User: The target is the DNA-binding protein VF_0530: MSNQELFSNNPLQGVKLEQVVEELVEQYGWELLHAYLQLNCFKNNPDIKSAVKFLRKTQWAQEKVDNFYLYRLKNLPKPDDVQYELPPRDRVIPEDHKPGEPCELSFSDAKRIMEKKETKQRARARKQRSNASNPWGN

The starting design is a 65-residue minibinder: DEEEESEEENREWKRRRIRRIRRQMRQLMRMFRRLKRSGGGNEEELRRIIIDYRMFRRTLRRLMQ

The predicted pose of the binder on its target:
């Protein structure tokens, strides 16, 4: 099966990173994107070229942006566990998963999501530290 | 400096991704063998495991270049 046939339903197929960033900025704006993605390239005097330059060098950040494109801008259903472990551009999107209208986003929702992430990270860090937290009290 | 720290962070992320993918591939292979031994795994389920394994292998090869 050719790559073109395998990935034909993936909205990222054939879409350059610059275009991904352009579409996201047009739909949501830099501030809202920063609120959700927490990437410095979207914060201080952002522009398309500087953001794309950073994302090309930083694969984990590029994947955050590509994920946002698929599941927020294109509003696709969540991937299954196997596809979730693959980079967004390597995913096979089921034929019954169709792009929808862009998700409506808000700063208040972004703040709520970030607060949940911080609480979860803190709980995970505390659990790891508590396993060694009183190793011996000497 | 910042540029070197970012490159190191990206390399660590890549190494973690490779380890995770290899773990997934081992799990898929164990699942495939289990279904074959039981004699009851349907062909669609076995075929899906092979497809998933090949997808991970493709990504792994690209990451290791």
């Amino acid at each position: 099966m050719s790559n073109q046939e395998l990935f034909s339903n993936n909205p990222l197929q054939g879409v350059k990173l610059e275009q991904v960033v352009e579409e996201l900025v047009e739909q949501y704006g830099w501030e809202l994107l920063h609120a959700y993605l927490q990437l410095n390239c979207f914060k201080n005097n952002p522009d398309i070229k500087s953001a794309v330059k950073f994302l090309r060098k930083t694969q984990w950040a590029q994947e955050k942006v590509d994920n946002f494109y698929l599941y927020r801008l294109k509003n696709l259903p969540k991937p299954d566990d196997v596809q979730y472990e693959l980079p967004p551009r390597d995913r096979v999107i089921p034929e019954d998963h169709k792009p929808g209208e862009p998700c409506e986003l808000s700063f208040s929702d972004a703040k709520r999501i970030m607060e949940k992430k911080e609480t979860k990270q803190r709980a995970r860090a505390r659990k790891q530290r508590s396993n060694a937290s009183n190793p011996w009290g000497n | 400096d910042e540029e070197e720290e970012s490159e190191e962070e990206n390399r660590e992320w890549k190494r973690r991704r490779i380890r995770r993918i290899r773990r997934q591939m081992r799990q898929l292979m164990r699942m495939f063998r289990r279904l074959k031994r039981s004699g009851g795994g349907n062909e669609e389920e076995l075929r899906r495991i092979i497809i998933d394994y090949r997808m991970f292998r493709r990504t792994l090869r690209r990451l290791m270049q």

Where do they meet?

Model: On binder helix 1, W13 lies against target Q59, W60 and E63, while R17 and R20 form salt bridges with target E63 and E85, respectively. Helix 2 covers the target's nonpolar F7, V82, L86, P87 and V92, and binder R62 pairs with target D90. All structures and binding outcomes here are computed, so confirming them would take experiments.

User: Is the variant with R17→K and F56→L predicted to be a stronger binder than the starting design?

Model: Yes, stronger in the prediction. On helix 1, K17 trades arginine's salt bridge to target E63 for one to E85, and also hydrogen bonds to that residue's backbone. On helix 2, L56 keeps phenylalanine's contact with target V82 but gives up E85 and L86. Binder Q24 gains a hydrogen bond to the target's D81 backbone. The new polar anchoring may help, though neither change is tested alone. Both enter the baseline, the best design so far, on which each new variant is built.

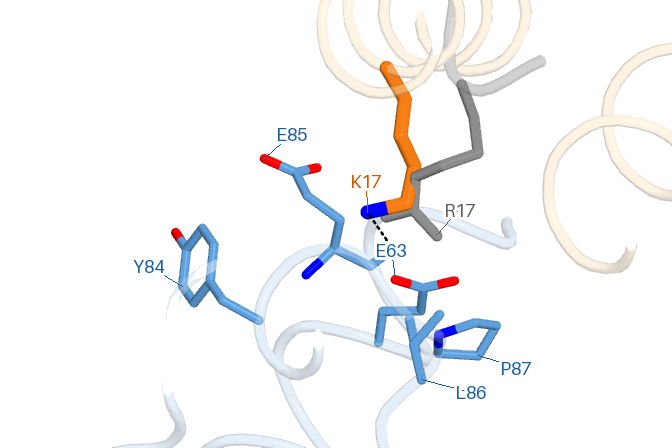
R17→K near target E63 and E85, with the old side chain gray, the new one orange and target residues blue. Throughout, dashed lines are the polar contacts of just the one model drawn; the text counts only contacts that most of the models share.

User: Could E9→T with L56→D give the binder a tighter predicted hold?

Model: No, a far looser hold is expected. In the baseline, binder E9 rests on target W60 and binder L56 on target V82. The variant has no reliable placement, so its contacts are unknown. A carboxylate facing a nonpolar valine is a plausible cause.

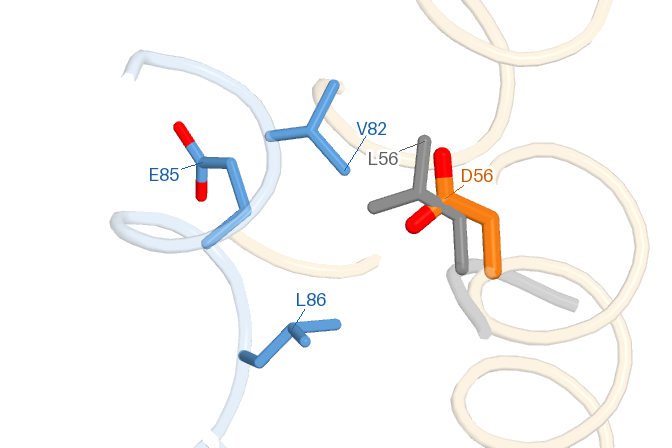
L56→D, overlaid on the earlier pose, with target V82, E85 and L86.

User: Which better describes the modelled variant with E3→L and R20→L: stronger than the baseline, or weaker?

Model: A weaker binder, as modelled. Binder position 3 has no lasting contact in either design. Further along helix 1, L20 still touches target E85 but cannot reproduce arginine's salt bridge, which probably costs more than the extra nonpolar contacts on helix 2 return.

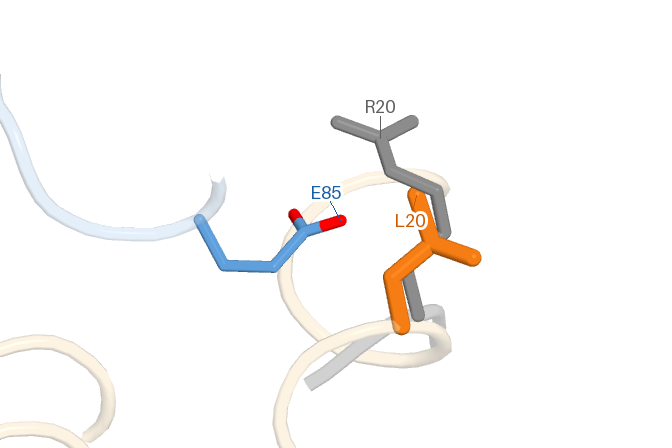
R20→L beside target E85.

User: True or false: the variant with S6→M and M55→Q is expected to outperform the baseline in binding.

Model: False, it is expected to underperform. Binder M6 reaches target F54, which serine only grazes. On helix 2, Q55 keeps methionine's contact with target L86 and adds a hydrogen bond to target Q83. Despite these gains, a polar amide may be a poor match for the greasy surface around L86.

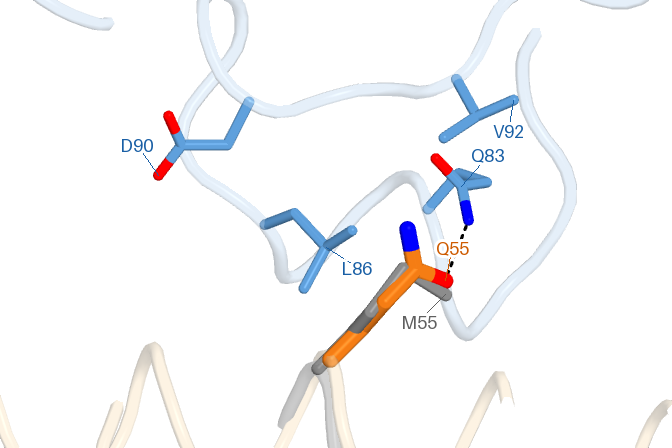
M55→Q among target Q83, L86, D90 and V92.

User: Is the variant with R20→L and L63→S a stronger predicted binder than the baseline?

Model: No, it is predicted to be much weaker. Binder position 20 again loses its salt bridge, and now hardly reaches target E85. Near the end of helix 2, S63 drops leucine's faint contact with target Q59, and binder Q24 loses its backbone hydrogen bond to target D81. Serine may also make the helix less stable.

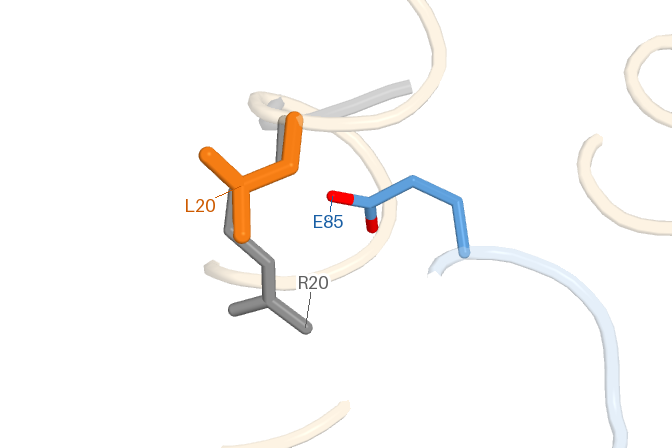
R20→L next to target E85.

User: Could R62→P with L63→E tighten the modelled hold on the target?

Model: No, the modelled hold is far looser. P62 removes the salt bridge to target D90, binder E63 loses the light touch on target Q59, and binder K17 no longer pairs with target E85. Proline lacks the backbone hydrogen that a helix needs, so it may also distort the end of helix 2.

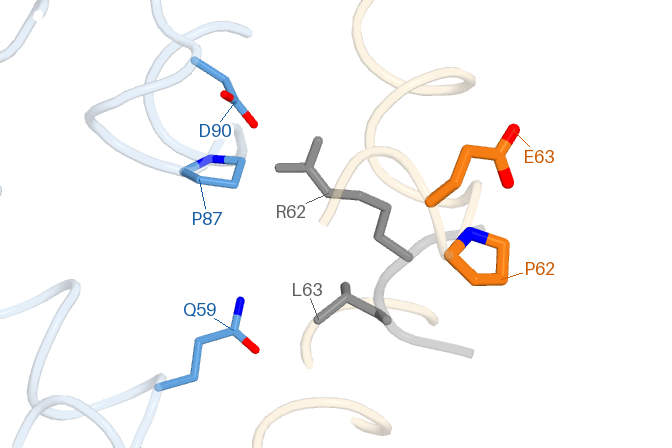
R62→P and L63→E with target Q59, P87 and D90.

User: With S6→A and R62→L, is the binder computed to be stronger than the baseline, or weaker?

Model: Neither; its computed binding is about equivalent, and the baseline stays. Binder position 6 only skims the target before and after. L62 loses the salt bridge to target D90, but binder R58, a helical turn away, takes it up. That handover may explain why this change is tolerated.

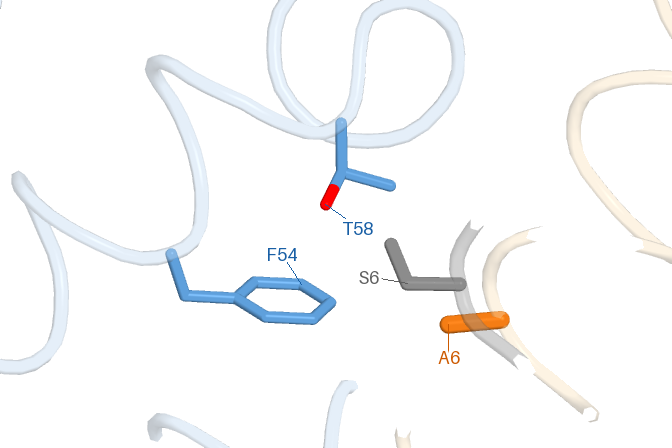
S6→A near target F54 and T58.

User: True or false: the N10→K variant would outperform the baseline in predicted binding.

Model: False, it is predicted to underperform. Asparagine and lysine both lie against target W60 from this spot on helix 1, so the contacts do not explain the loss. Since the change comes alone, though, it does show a preference for asparagine over lysine here.

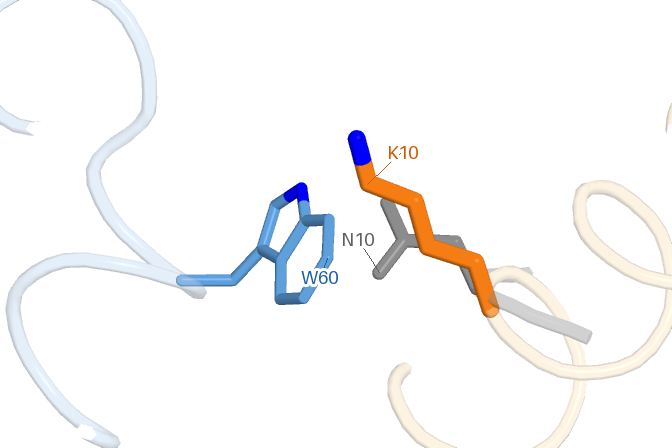
N10→K beside target W60, with the old binder overlaid on the new pose.

User: Is the variant with I21→T and D52→Q expected to bind more strongly than the baseline?

Model: No, weaker binding is expected. On helix 1, isoleucine sits against target E85, which the smaller T21 scarcely reaches. On helix 2, Q52 meets target V82 just as aspartate does. Binder Q24 also loses its hydrogen bond to target D81. These losses may outweigh the packing gained elsewhere, but the blame cannot be assigned to either change.

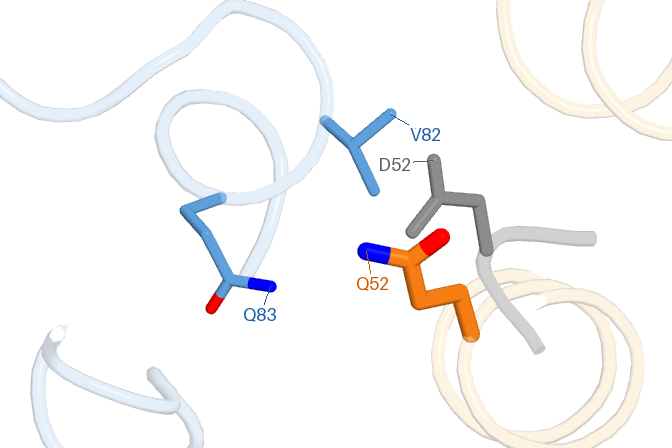
D52→Q near target V82 and Q83.

User: Could E9→K with M55→L give the binder a tighter computed hold?

Model: Yes, a tighter hold is computed, and both changes join the baseline. Binder K9 lies on target W60, as glutamate does. L55 keeps methionine's contact with target L86 and adds F7. Nearby, binder L56 reaches target L86 and binder R58 pairs with target D90. Leucine may seat helix 2 more snugly on this nonpolar patch, although K9 could contribute too.

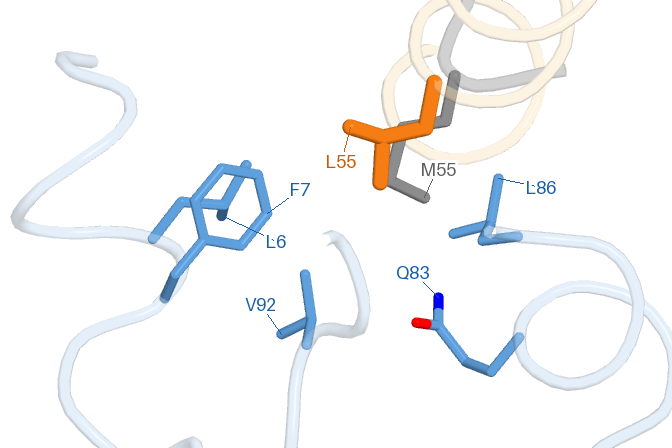
M55→L among target L6, F7, L86 and V92.

User: Which better describes R58→T in the predictions: a stronger binder than the baseline, or a weaker one?

Model: Neither; it is predicted to bind about equally, so R58 stays. Threonine gives up the salt bridge to target D90 and finds no lasting contact. Binder R62 is still available to that aspartate, which suggests that either arginine can cover for the other.

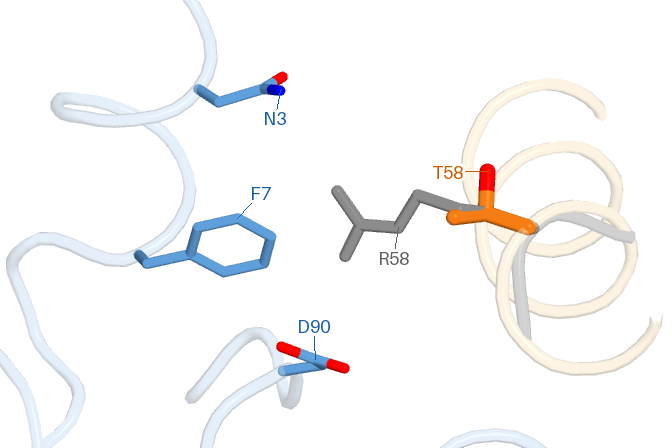
R58→T with target N3, F7 and D90.

User: True or false: the L55→Y variant is modelled to bind better than the baseline.

Model: False, it is modelled to underperform by a wide margin. Tyrosine retains leucine's contacts with target F7 and L86 and even adds L6. Its ring may be too bulky here, or its hydroxyl poorly placed among nonpolar groups. Touching more of the target need not mean fitting it better.

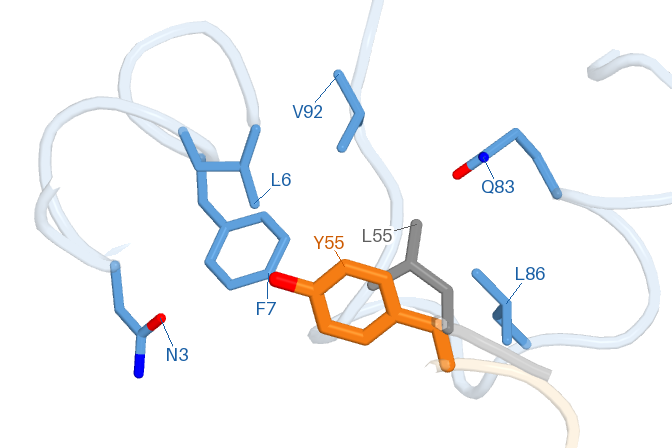
L55→Y among target L6, F7, Q83 and L86.

User: Is the variant with K17→F and I21→V a stronger binder by prediction?

Model: No, much weaker by prediction. F17 leans on target P87 but sacrifices lysine's salt bridge and backbone hydrogen bond to target E85. Binder position 21 only brushes E85 in both designs, and binder Q24 loses its bond to target D81. The missing polar contacts are the likeliest cause, as a phenyl ring cannot replace them.

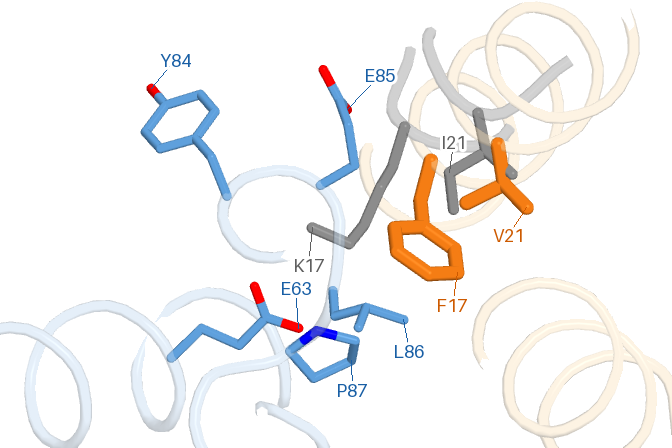
K17→F and I21→V near target E63, E85 and P87.

User: Could W13→L with L63→T tighten the predicted hold?

Model: No, the predicted hold is far looser. In the baseline, binder W13 spans target Q59, W60 and E63, whereas binder L63 just grazes Q59. The variant cannot be placed with confidence. Losing the broad indole surface probably matters most, though that change is not isolated.

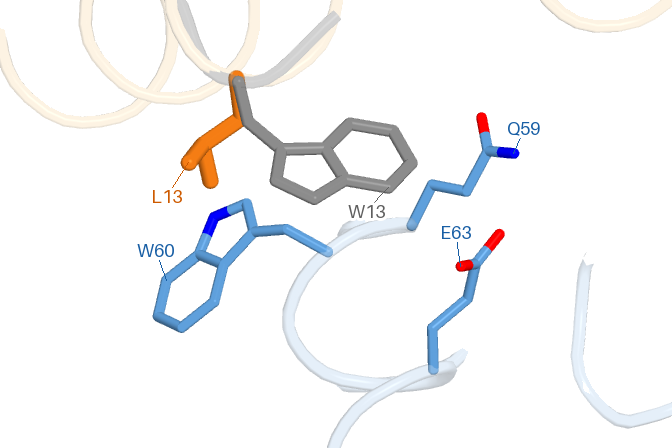
W13→L, overlaid on the earlier pose, with target Q59, W60 and E63.

User: Is the variant with S6→I and D52→Y expected to be stronger than the baseline, or weaker?

Model: Neither; about equivalent binding is expected, and the changes are not kept. Binder position 6 remains at the fringe of the site. Y52 keeps aspartate's contact with target V82 and extends to Q83, while binder Q24 swaps its hydrogen bond to target D81 for simple packing. The gains and losses may roughly cancel.

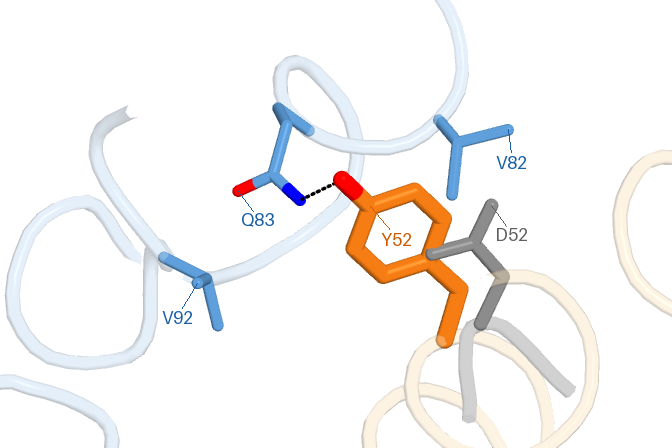
D52→Y beside target V82, Q83 and V92.

User: True or false: R16→E would beat the baseline in computed binding.

Model: False, the two are computed to roughly tie, so R16 remains. Neither side chain at this helix 1 position holds a steady contact with the target, which probably explains why even a charge reversal matters so little.

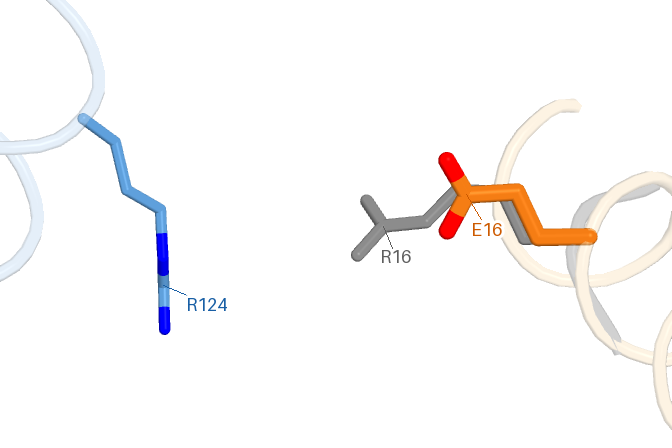
R16→E with target R124.

User: Is the Q24→L variant predicted to be a stronger binder than the baseline?

Model: Yes, it is predicted to be stronger and becomes the baseline. Glutamine on helix 1 hydrogen bonds to the target's D81 backbone and touches V82, whereas leucine settles against target D81 and E85. Even acidic residues have carbon surfaces to pack against, and covering them may be worth more than a hydrogen bond that competes with water. Leucine also favors helices.

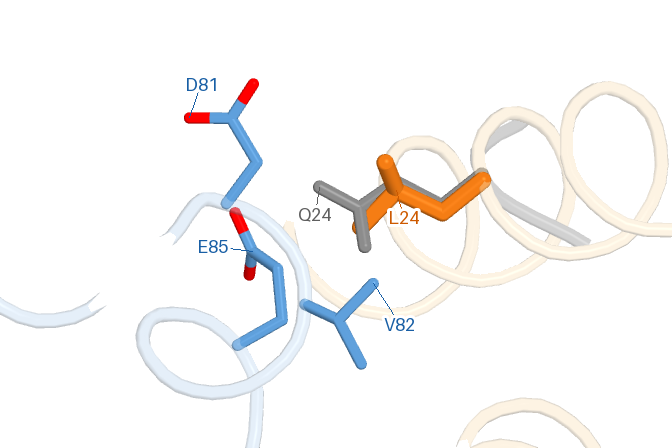
Q24→L near target D81, V82 and E85.

User: Could E5→D with S38→T give a tighter modelled hold?

Model: No, the modelled hold stays similar, and the baseline is unchanged. Neither helix 1 position engages the target before or after these conservative swaps. Elsewhere, binder E2 gains a hydrogen bond to target N40 and binder R16 approaches the like-charged target R124, with no evident net effect.

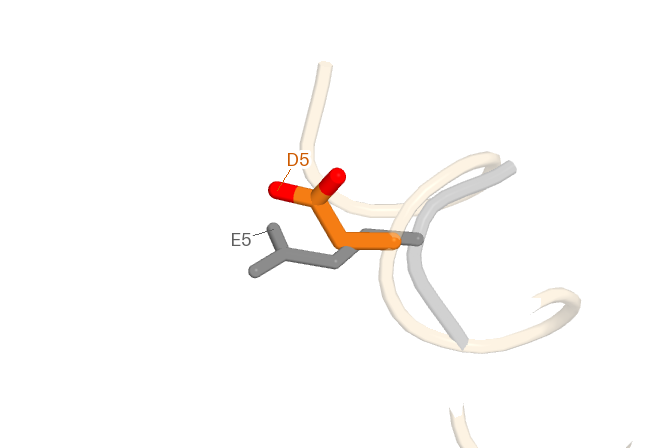
E5→D, with no target residue close enough to draw.

User: Which better describes the prediction for D52→A with L56→Q: a stronger binder than the baseline, or a weaker one?

Model: A far weaker one is predicted. A52 nearly loses aspartate's contact with target V82. Q56 still meets target L86, but replaces leucine's packing against V82 with a hydrogen bond to its backbone. Binder L24 also slips off target D81. Poorer coverage of the valine probably outweighs the new polar contacts.

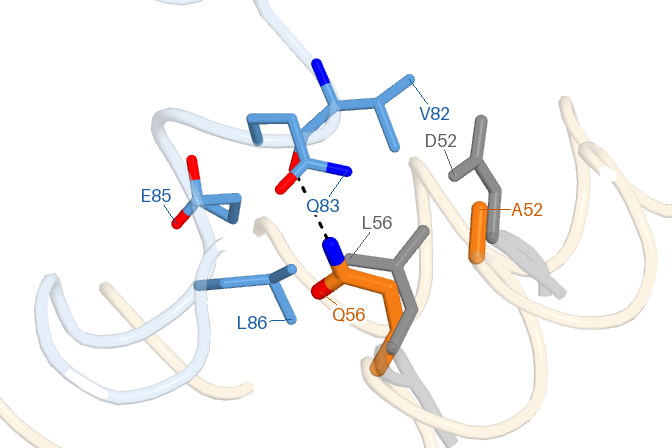
L56→Q and D52→A with target V82, Q83, E85 and L86.

User: Which design comes out best overall?

Model: The one carrying E9→K, R17→K, Q24→L, M55→L and F56→L. It is predicted to bind far better than the start, with a confidently modelled interface. Its sequence is: DEEEESEEKNREWKRRKIRRIRRLMRQLMRMFRRLKRSGGGNEEELRRIIIDYRLLRRTLRRLMQ

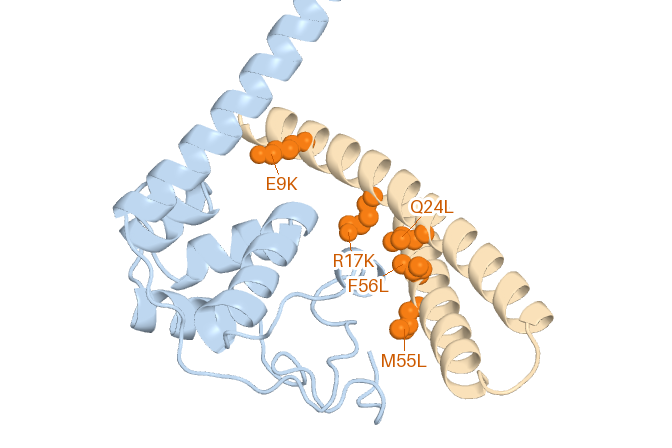
The final complex, with the target pale blue, the binder pale orange and side chains that differ from the start as orange spheres.

User: What does this target want from a binder?

Model: On helix 1, the predictions favor a broad aromatic, W13, against target Q59, W60 and E63, with binder K9 and N10 alongside W60. They favor positive side chains at 17 and 20 to pair with target E85, and leucine at 24 against target D81 and E85.

On helix 2, they favor leucines at 55 and 56 over target F7, V82 and L86, supported by a side chain at 52 long enough to reach V82. An arginine at 58 or 62 pairs with target D90, and either appears sufficient.

The predictions argue against lysine at binder position 10 and tyrosine at 55. With less certainty, since these changes come in pairs, they also disfavor polar side chains at 55 or 56, nonpolar ones at 17 or 20, a smaller residue at 13 and proline at 62.